Biochemist: The target is a winged helix-turn-helix transcriptional regulator from Neotabrizicola shimadae: METCEDPMPLDQIFMALGDPTRLAIVTRLLEGEATVAQLCAPFGLRQPTISRHLRVLEDAGLIVSGREATRRPRRLRPEAIAAISDWVEPFRKTWDGRFDLLEALADTDPESRKAGP

The starting binder is a nanobody: DVQLVESGGGLVQPGGSLRLSCAASGDIFRVLYMGWYRQAPGKQRELVATIVLRSIKFYADSVKGRFTISRDNAKNTVYLQMNSLRPEDTAVYYCNAFILLRSGRIEHYWGQGTLVTVSS

Computed backbone of the complex, before any changes:
């Protein structure tokens, strides 16, 4: 039996991550798998809210869940994380080879600094 | 190993303000999120506020509009500005952090707690 191992299109992955709550959920899942109740606690959110976000993350292929019963923990899908990493890597390598450009940006682009603290 | 140290607790009158600090030190590669919980006598520990990554913030409903969480990423320090304090805010406030260690492990840490008392 062959399951769909194809990564979701990268734009759909980034769309799913384009939300502060979903970014926080994915960050929490770095510790390991978590149930809906466990994901609610650190953010003070209610279970229906978390469940809705988990459905978006699952549809984008960022997380997987157990199928047999309720209360299945969710965990990150390595394939989706790898897709993000593979996309980022050429930019990082270009940036490493352009140290003088990065230095020039620090000297001449005041907007490159964030607004505060 | 990582240590969280809270400071800034104390006695304050209703309507007053306090600022709590929590500094993380030790074998830290990156702090992924930090936050504050509180526990009043005889009650369960409850979330107060969490800051995730650089700037994503969550607040308990009971403190929204009165408390502000912030962090100094360079110092691995989180702050809780508490305004318009009420007697029901009286509790021990605990710092919590989710930290990527230099070893590559990711772990939760808790501070020892700092007492906040709001009474006239």
């Amino acid at each position: 039996m062959e399951t769909c191992e194809d990564p979701m299109p990268l734009d759909q992955i980034f769309m799913a991550l384009g939300d502060p709550t979903r970014l926080a959920i994915v960050t929490r899942l770095l510790e390991g798998e978590a149930t809906v109740a466990q994901l609610c606690a650190p953010f003070g959110l209610r279970q229906p809210t978390i469940s809705r976000h988990l459905r978006v993350l699952e549809d984008a292929g960022l997380i997987v869940s157990g199928r047999e019963a309720t209360r299945r923990p969710r965990r990150l899908r390595p394939e989706a994380i790898a897709a993000i990493s593979d996309w980022v890597e050429p930019f990082r390598k270009t940036w490493d080879g352009r140290f003088d450009l990065l230095e020039a940006l620090a000297d001449t682009d005041p907007e490159s600094r964030k607004a505060g603290p | 190993d990582v240590q969280l140290v809270e400071s800034g607790g104390g006695l304050v009158q209703p309507g007053g303000s306090l600022r709590l600090s929590c500094a993380a030190s030790g074998d830290i590669f990156r702090v992924l999120y930090m936050g504050w919980y509180r526990q009043a006598p005889g009650k369960q520990r409850e979330l107060v506020a969490t800051i995730v990554l650089r700037s994503i913030k969550f607040y308990a409903d009971s403190v929204k509009g009165r408390f502000t969480i912030s962090r100094d990423n360079a110092k691995n320090t989180v702050y809780l500005q508490m305004n318009s304090l009420r007697p029901e805010d009286t509790a021990v406030y605990y710092c919590n952090a989710f930290i990527l260690l230099r070893s590559g492990r990711i772990e939760h840490y808790w501070g020892q707690g700092t007492l906040v008392t709001v009474s006239s």

Where does it sit?

Structural biologist: On a helical surface spanning target Pro20 to Glu31, and on a loop from Pro42 to Leu45. Everything said here about structures and binding is computed rather than measured. Numbering is sequential along each chain, with no antibody scheme.

In the binder's CDR2, Val52, Ile56 and Phe58 cover a largely nonpolar patch, and Thr50 hydrogen bonds to the backbone of target Pro42. Framework Leu47 rests on target Pro42 and Phe43, and CDR1 Tyr33 on target Arg28. In CDR3, Ile106 meets target Leu30, while Phe98 and His108 meet target Glu31. We compare each mutant with the parent, meaning the best design so far.

Biochemist: What does H108R do?

Structural biologist: The modelled interface deteriorates sharply. Binder His108 hydrogen bonds to target Glu31, and arginine could in principle pair with that carboxylate, but the mutant cannot be placed reliably. The longer, charged side chain may not suit these particular surroundings.

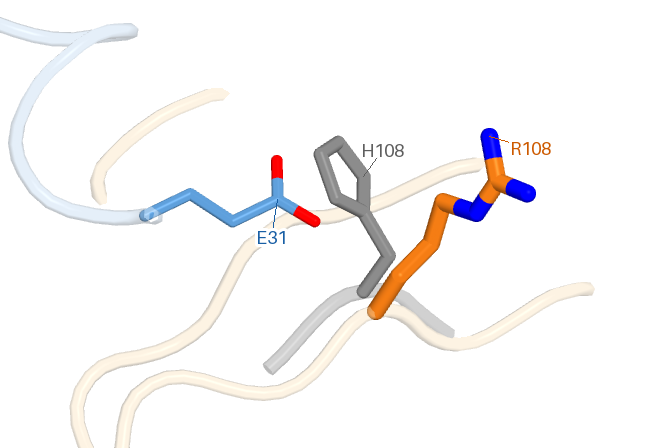
H108R is overlaid on the parent's pose, with the old side chain gray, the new one orange and target Glu31 blue. These views use one predicted model apiece and draw its polar contacts as dashes; the text goes by what most predictions agree on, which may be fewer bonds.

Biochemist: And R54K, in CDR2?

Structural biologist: It is predicted to be damaging. The positive charge is kept, and neither side chain touches the target consistently. Binder Phe58 loses its contact with target Thr21, so the effect may be indirect, through the shape of CDR2.

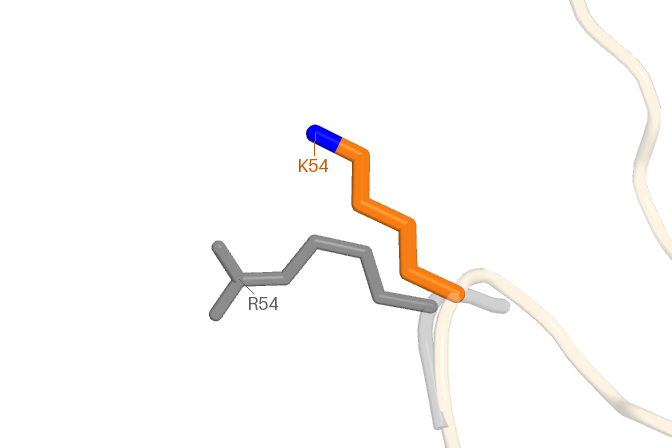
R54K is shown with the parent laid onto the mutant's pose and no target residue close enough to draw.

Biochemist: How about K57I/L100R/H108R?

Structural biologist: That is predicted to be severely damaging, and no dependable pose emerges. Binder Lys57 in CDR2 and Leu100 in CDR3 have no steady target contacts to lose. H108R removes the histidine bonded to target Glu31 and is harmful alone, so it could suffice to explain this.

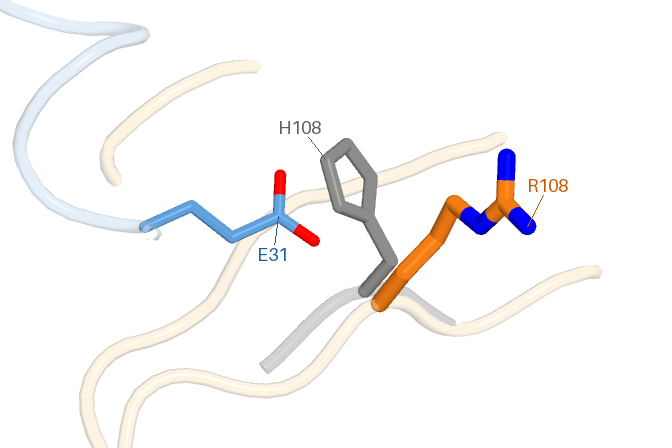
H108R from this mutant is overlaid on the parent's pose beside target Glu31.

Biochemist: What about L100R/I106L/H108R, all in CDR3?

Structural biologist: Again the modelled interface deteriorates greatly, and the starting design remains the parent. Its contacts with target Leu30 and Glu31 give way to an uncertain placement. Added positive charge may disturb CDR3, but the separate effects are hidden.

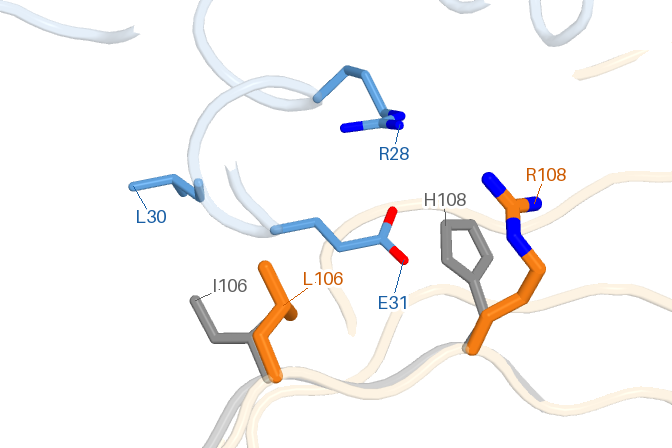
H108R and I106L are overlaid on the parent's pose near target Arg28, Leu30 and Glu31.

Biochemist: And I106L alone?

Structural biologist: The modelled interface improves, and this mutant becomes the parent. The contacts do not explain why. Binder Leu106 only grazes target Leu30, where isoleucine packed against it. Binder Thr50 also loses its hydrogen bond to target Pro42, and binder Val52 its contact with target Phe43. Perhaps CDR3 settles more easily without isoleucine's branch next to the backbone.

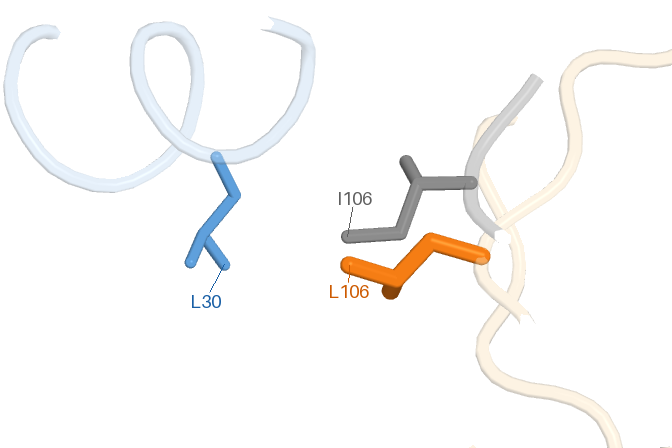
I106L is shown beside target Leu30.

Biochemist: What happens with I56T/L101R/L106K?

Structural biologist: The combination is predicted to be damaging. Binder Ile56 covers target Pro20 and Leu23, whereas the smaller, more polar threonine reaches only Pro20. In CDR3, Lys106 lies against target Leu30, and position 101 has no stable contact before or after. Binder Thr50 regains its bond to target Pro42. Losing the nonpolar contact with target Leu23 is a plausible cost, though it is not isolated.

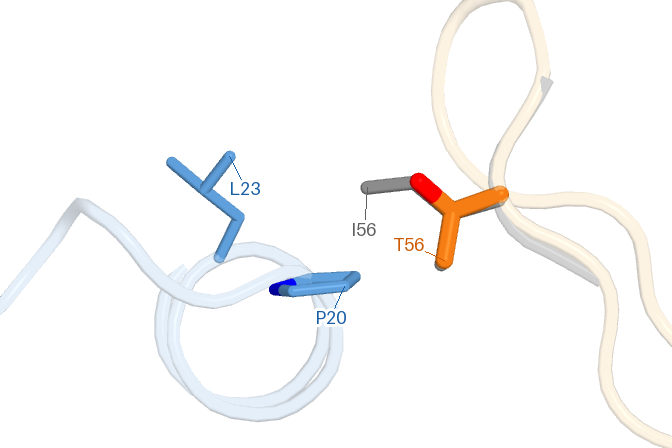
I56T is shown with target Pro20 and Leu23.

Biochemist: And F29S/V52I/I56T?

Structural biologist: The modelled interface deteriorates badly, leaving no trustworthy pose. In the parent, binder Val52 fits against target Ala24 and Thr27, and binder Ile56 against target Pro20 and Leu23. Enlarging one while making the other polar may spoil that fit. Binder Phe29 has no steady target contact, but could support CDR1.

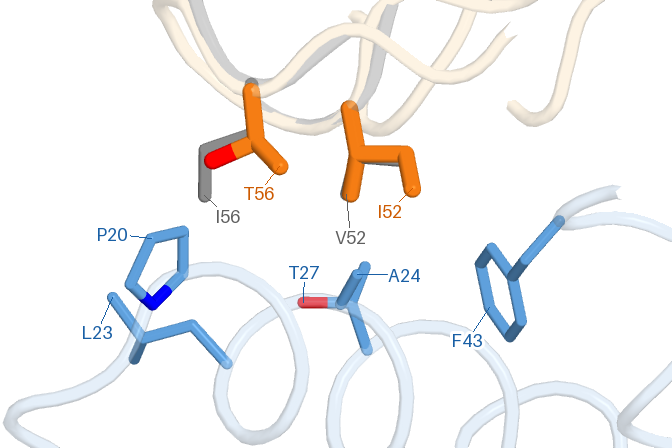
V52I and I56T are overlaid on the parent's pose with target Pro20, Leu23, Ala24, Thr27 and Phe43.

Biochemist: What comes of Y33D/K57I/H108R?

Structural biologist: It is predicted to be advantageous, and all three changes join I106L in the new parent. In the previous parent, binder Tyr33 and His108 both hydrogen bond to target Glu31. Now binder Arg108 lies against that glutamate and forms a salt bridge with it, while binder Asp33 has no consistent target contact. Binder position 57 has none either way.

Context evidently matters, since every earlier mutant carrying H108R fares poorly. Those all retain binder Tyr33, so aspartate may make room for arginine or offset its charge near target Arg28. That is an inference, and no single change can take the credit.

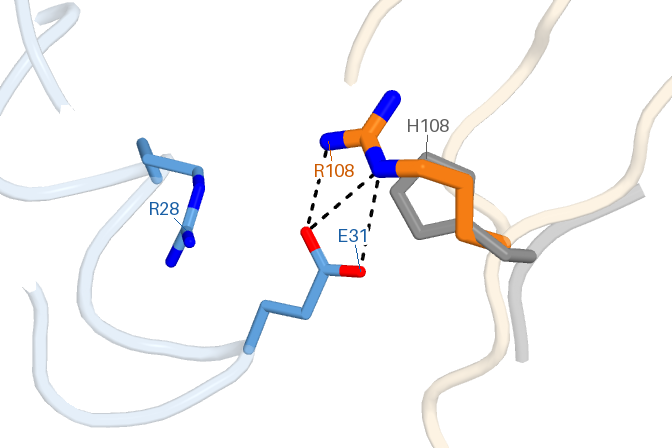
H108R is shown with target Arg28 and Glu31.

Biochemist: How does L53Y, in CDR2, fare?

Structural biologist: The modelled interface deteriorates, so leucine stays. Binder Leu53 only brushes target Leu23 and Thr27, whereas tyrosine packs against Thr27 and hydrogen bonds to it. Binder Leu32 also gains contact with target Thr27, and binder Thr50 bonds to the backbone of target Pro42. These gains leave the result unexplained: extra contacts need not mean a better design.

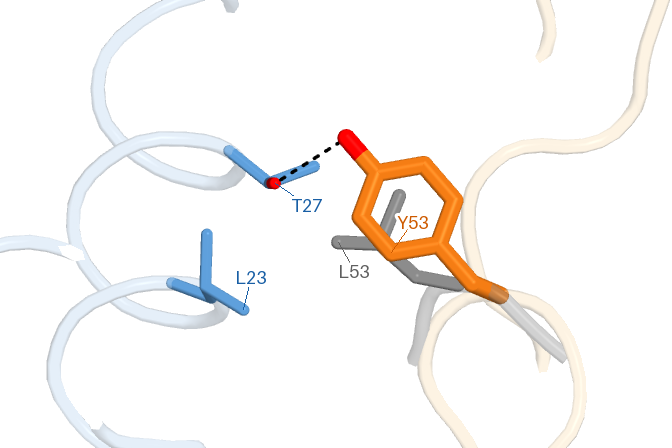
L53Y is shown with target Leu23 and Thr27.

Biochemist: What about F58L/Y59V/R108K?

Structural biologist: This is predicted to be highly damaging, with no reliable placement. Binder Phe58 spans target Thr21, Ala24, Phe43 and Leu45, a surface leucine may be too small to cover. Its neighbour Tyr59 only skims target Phe43. Lysine keeps the charge of binder Arg108 but offers target Glu31 less reach and a different bonding geometry. Any of these could contribute.

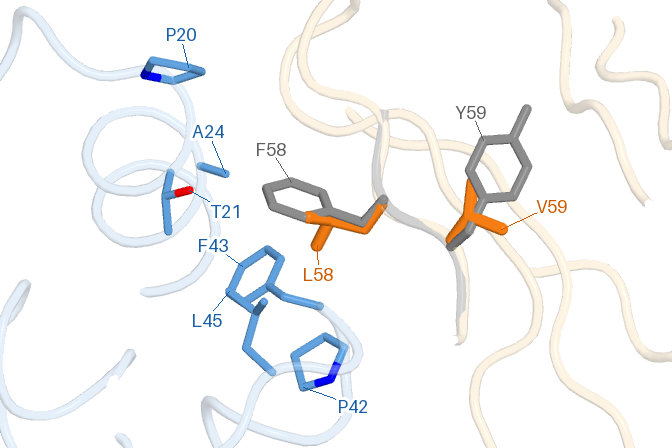
F58L and Y59V are overlaid on the parent's pose with target Pro20, Thr21, Ala24, Pro42, Phe43 and Leu45.

Biochemist: And the reversion R108H?

Structural biologist: The modelled interface deteriorates steeply. The parent's salt bridge to target Glu31 gives way to an unsettled pose. This isolates binder Arg108 as important in the present background, probably because histidine is shorter and mostly uncharged.

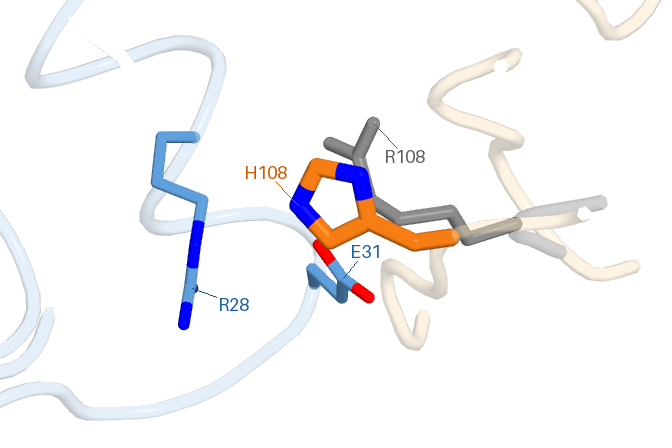
R108H is overlaid on the parent's pose near target Arg28 and Glu31.

Biochemist: What does T50I do?

Structural biologist: It is predicted to be very damaging. Binder Thr50 makes only glancing contact with target Pro42 in this parent, yet the mutant has no convincing pose. That contact explains little; the larger isoleucine may crowd the base of CDR2, or the hydroxyl may matter within the binder.

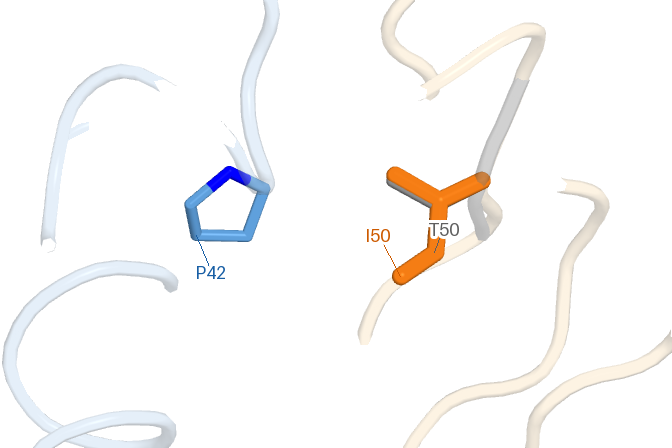
T50I is overlaid on the parent's pose beside target Pro42.

Biochemist: And R108N?

Structural biologist: Here too the modelled interface deteriorates greatly, and the binder's position becomes uncertain. Asparagine can hydrogen bond, but it is short and neutral and cannot replace the salt bridge to target Glu31. As with histidine, the likely deficit is reach and charge.

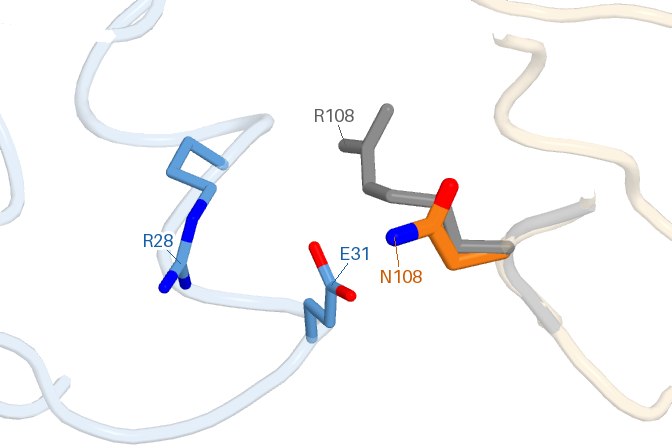
R108N is overlaid on the parent's pose with target Arg28 and Glu31.

Biochemist: How about F98Y?

Structural biologist: The change is predicted to be strongly damaging. Binder Phe98 lies against target Leu30 and Glu31, while the mutant finds no dependable arrangement. Tyrosine adds only a hydroxyl, which suggests that this spot lacks either the room or a bonding partner for it.

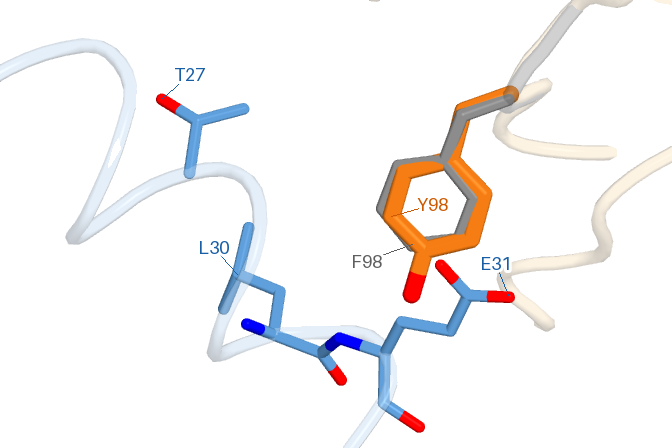
F98Y is overlaid on the parent's pose with target Thr27, Leu30 and Glu31.

Biochemist: What happens with F98L/L106Y/R108H?

Structural biologist: The modelled interface deteriorates severely, and no new contacts can be trusted. The binder gives up the ring against target Leu30 and Glu31 and the salt bridge to Glu31, while adding bulk at position 106. R108H is very harmful by itself, so the other changes cannot be judged.

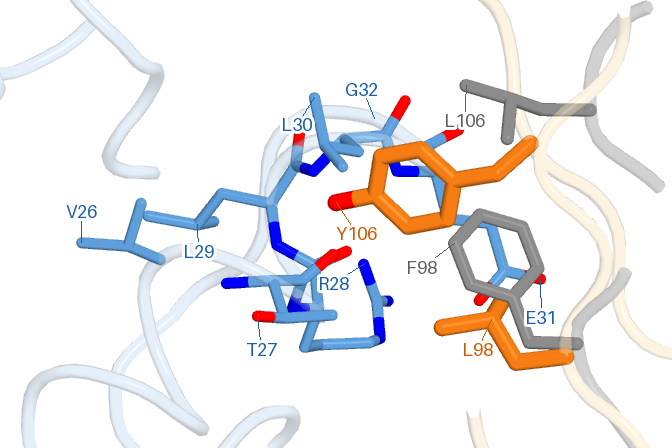
F98L and L106Y are overlaid on the parent's pose beside target Val26 through Gly32.

Biochemist: And Y59L/F98Q/R108V?

Structural biologist: These changes are predicted to be heavily damaging, leaving the pose unresolved. Valine cannot pair with target Glu31, and glutamine puts a flexible polar group where a ring met target Leu30. Those losses seem likelier causes than disturbing binder Tyr59's light touch on target Phe43, but they are not separated.

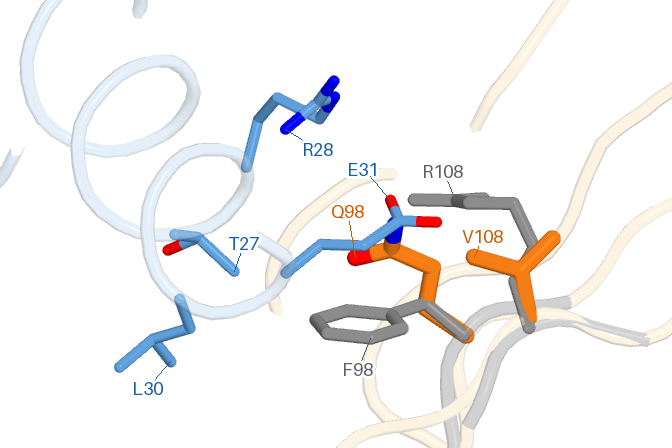
F98Q and R108V are overlaid on the parent's pose with target Thr27, Arg28, Leu30 and Glu31.

Biochemist: What about L106S?

Structural biologist: It is predicted to be tolerated, with no clear gain, so the parent keeps leucine. Both side chains just graze target Leu30. Since a small polar residue does about as well, hydrophobic packing at binder position 106 probably contributes little.

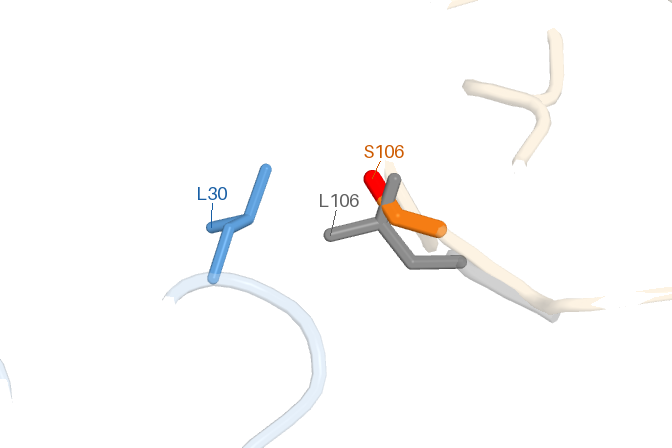
L106S is shown beside target Leu30.

Biochemist: And I56L/F58W/F98V?

Structural biologist: The modelled interface deteriorates drastically, with no credible pose. All three binder positions stay hydrophobic, but their shapes differ. Leucine shifts the branch facing target Pro20 and Leu23, tryptophan enlarges the ring at target Ala24 and Phe43, and valine shortens the reach toward target Leu30 and Glu31. Hydrophobicity alone seems insufficient, though the blame cannot be apportioned.

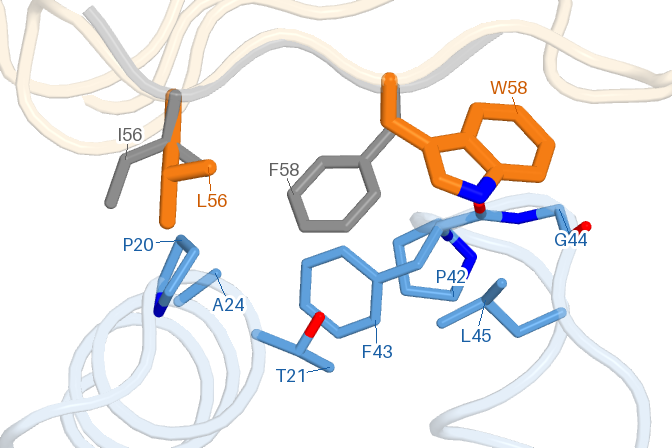
F58W and I56L are overlaid on the parent's pose with target Pro20, Thr21, Ala24 and Pro42 through Leu45.

Biochemist: Which design is best overall?

Structural biologist: The one carrying Y33D/K57I/I106L/H108R. Its modelled interface improves greatly on the start, although the prediction is only moderately confident. Its sequence is: DVQLVESGGGLVQPGGSLRLSCAASGDIFRVLDMGWYRQAPGKQRELVATIVLRSIIFYADSVKGRFTISRDNAKNTVYLQMNSLRPEDTAVYYCNAFILLRSGRLERYWGQGTLVTVSS

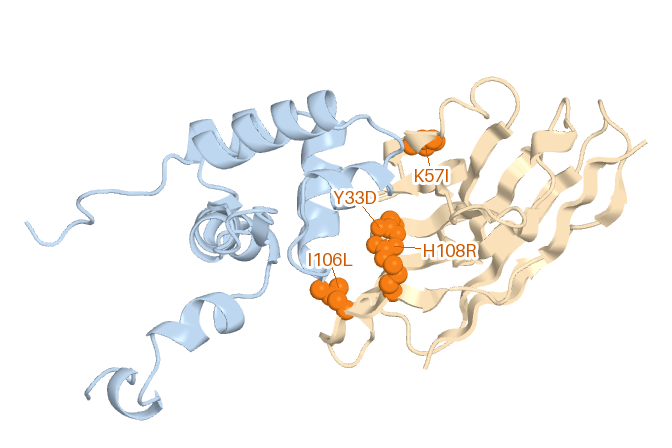
The whole final complex shows the target in pale blue and the binder in pale orange, with side chains that differ from the start as orange spheres.

Biochemist: So what does this target want from a binder?

Structural biologist: The predictions favor a closely fitted nonpolar surface together with a salt bridge. Binder Leu47 covers target Pro42 and Phe43. The binder's branched Val52 and Ile56 fit the target helix from Pro20 to Thr27, and its aromatic Phe58 links that helix to the loop, although the evidence for these three comes from combined changes.

At target Leu30 and Glu31, the predictions favor an unsubstituted phenyl ring at binder position 98 and arginine at 108. That arginine is favored in the company of binder Asp33, Ile57 and Leu106, and disfavored alone in the starting sequence. Binder position 106 accepts leucine or serine.

On the binder, the predictions argue against tyrosine at 53 or 98, isoleucine at 50, lysine at 54, and shorter, neutral replacements for Arg108 once its salt bridge is in place. They also counsel against reshaping several packing residues at once, even when each change looks conservative.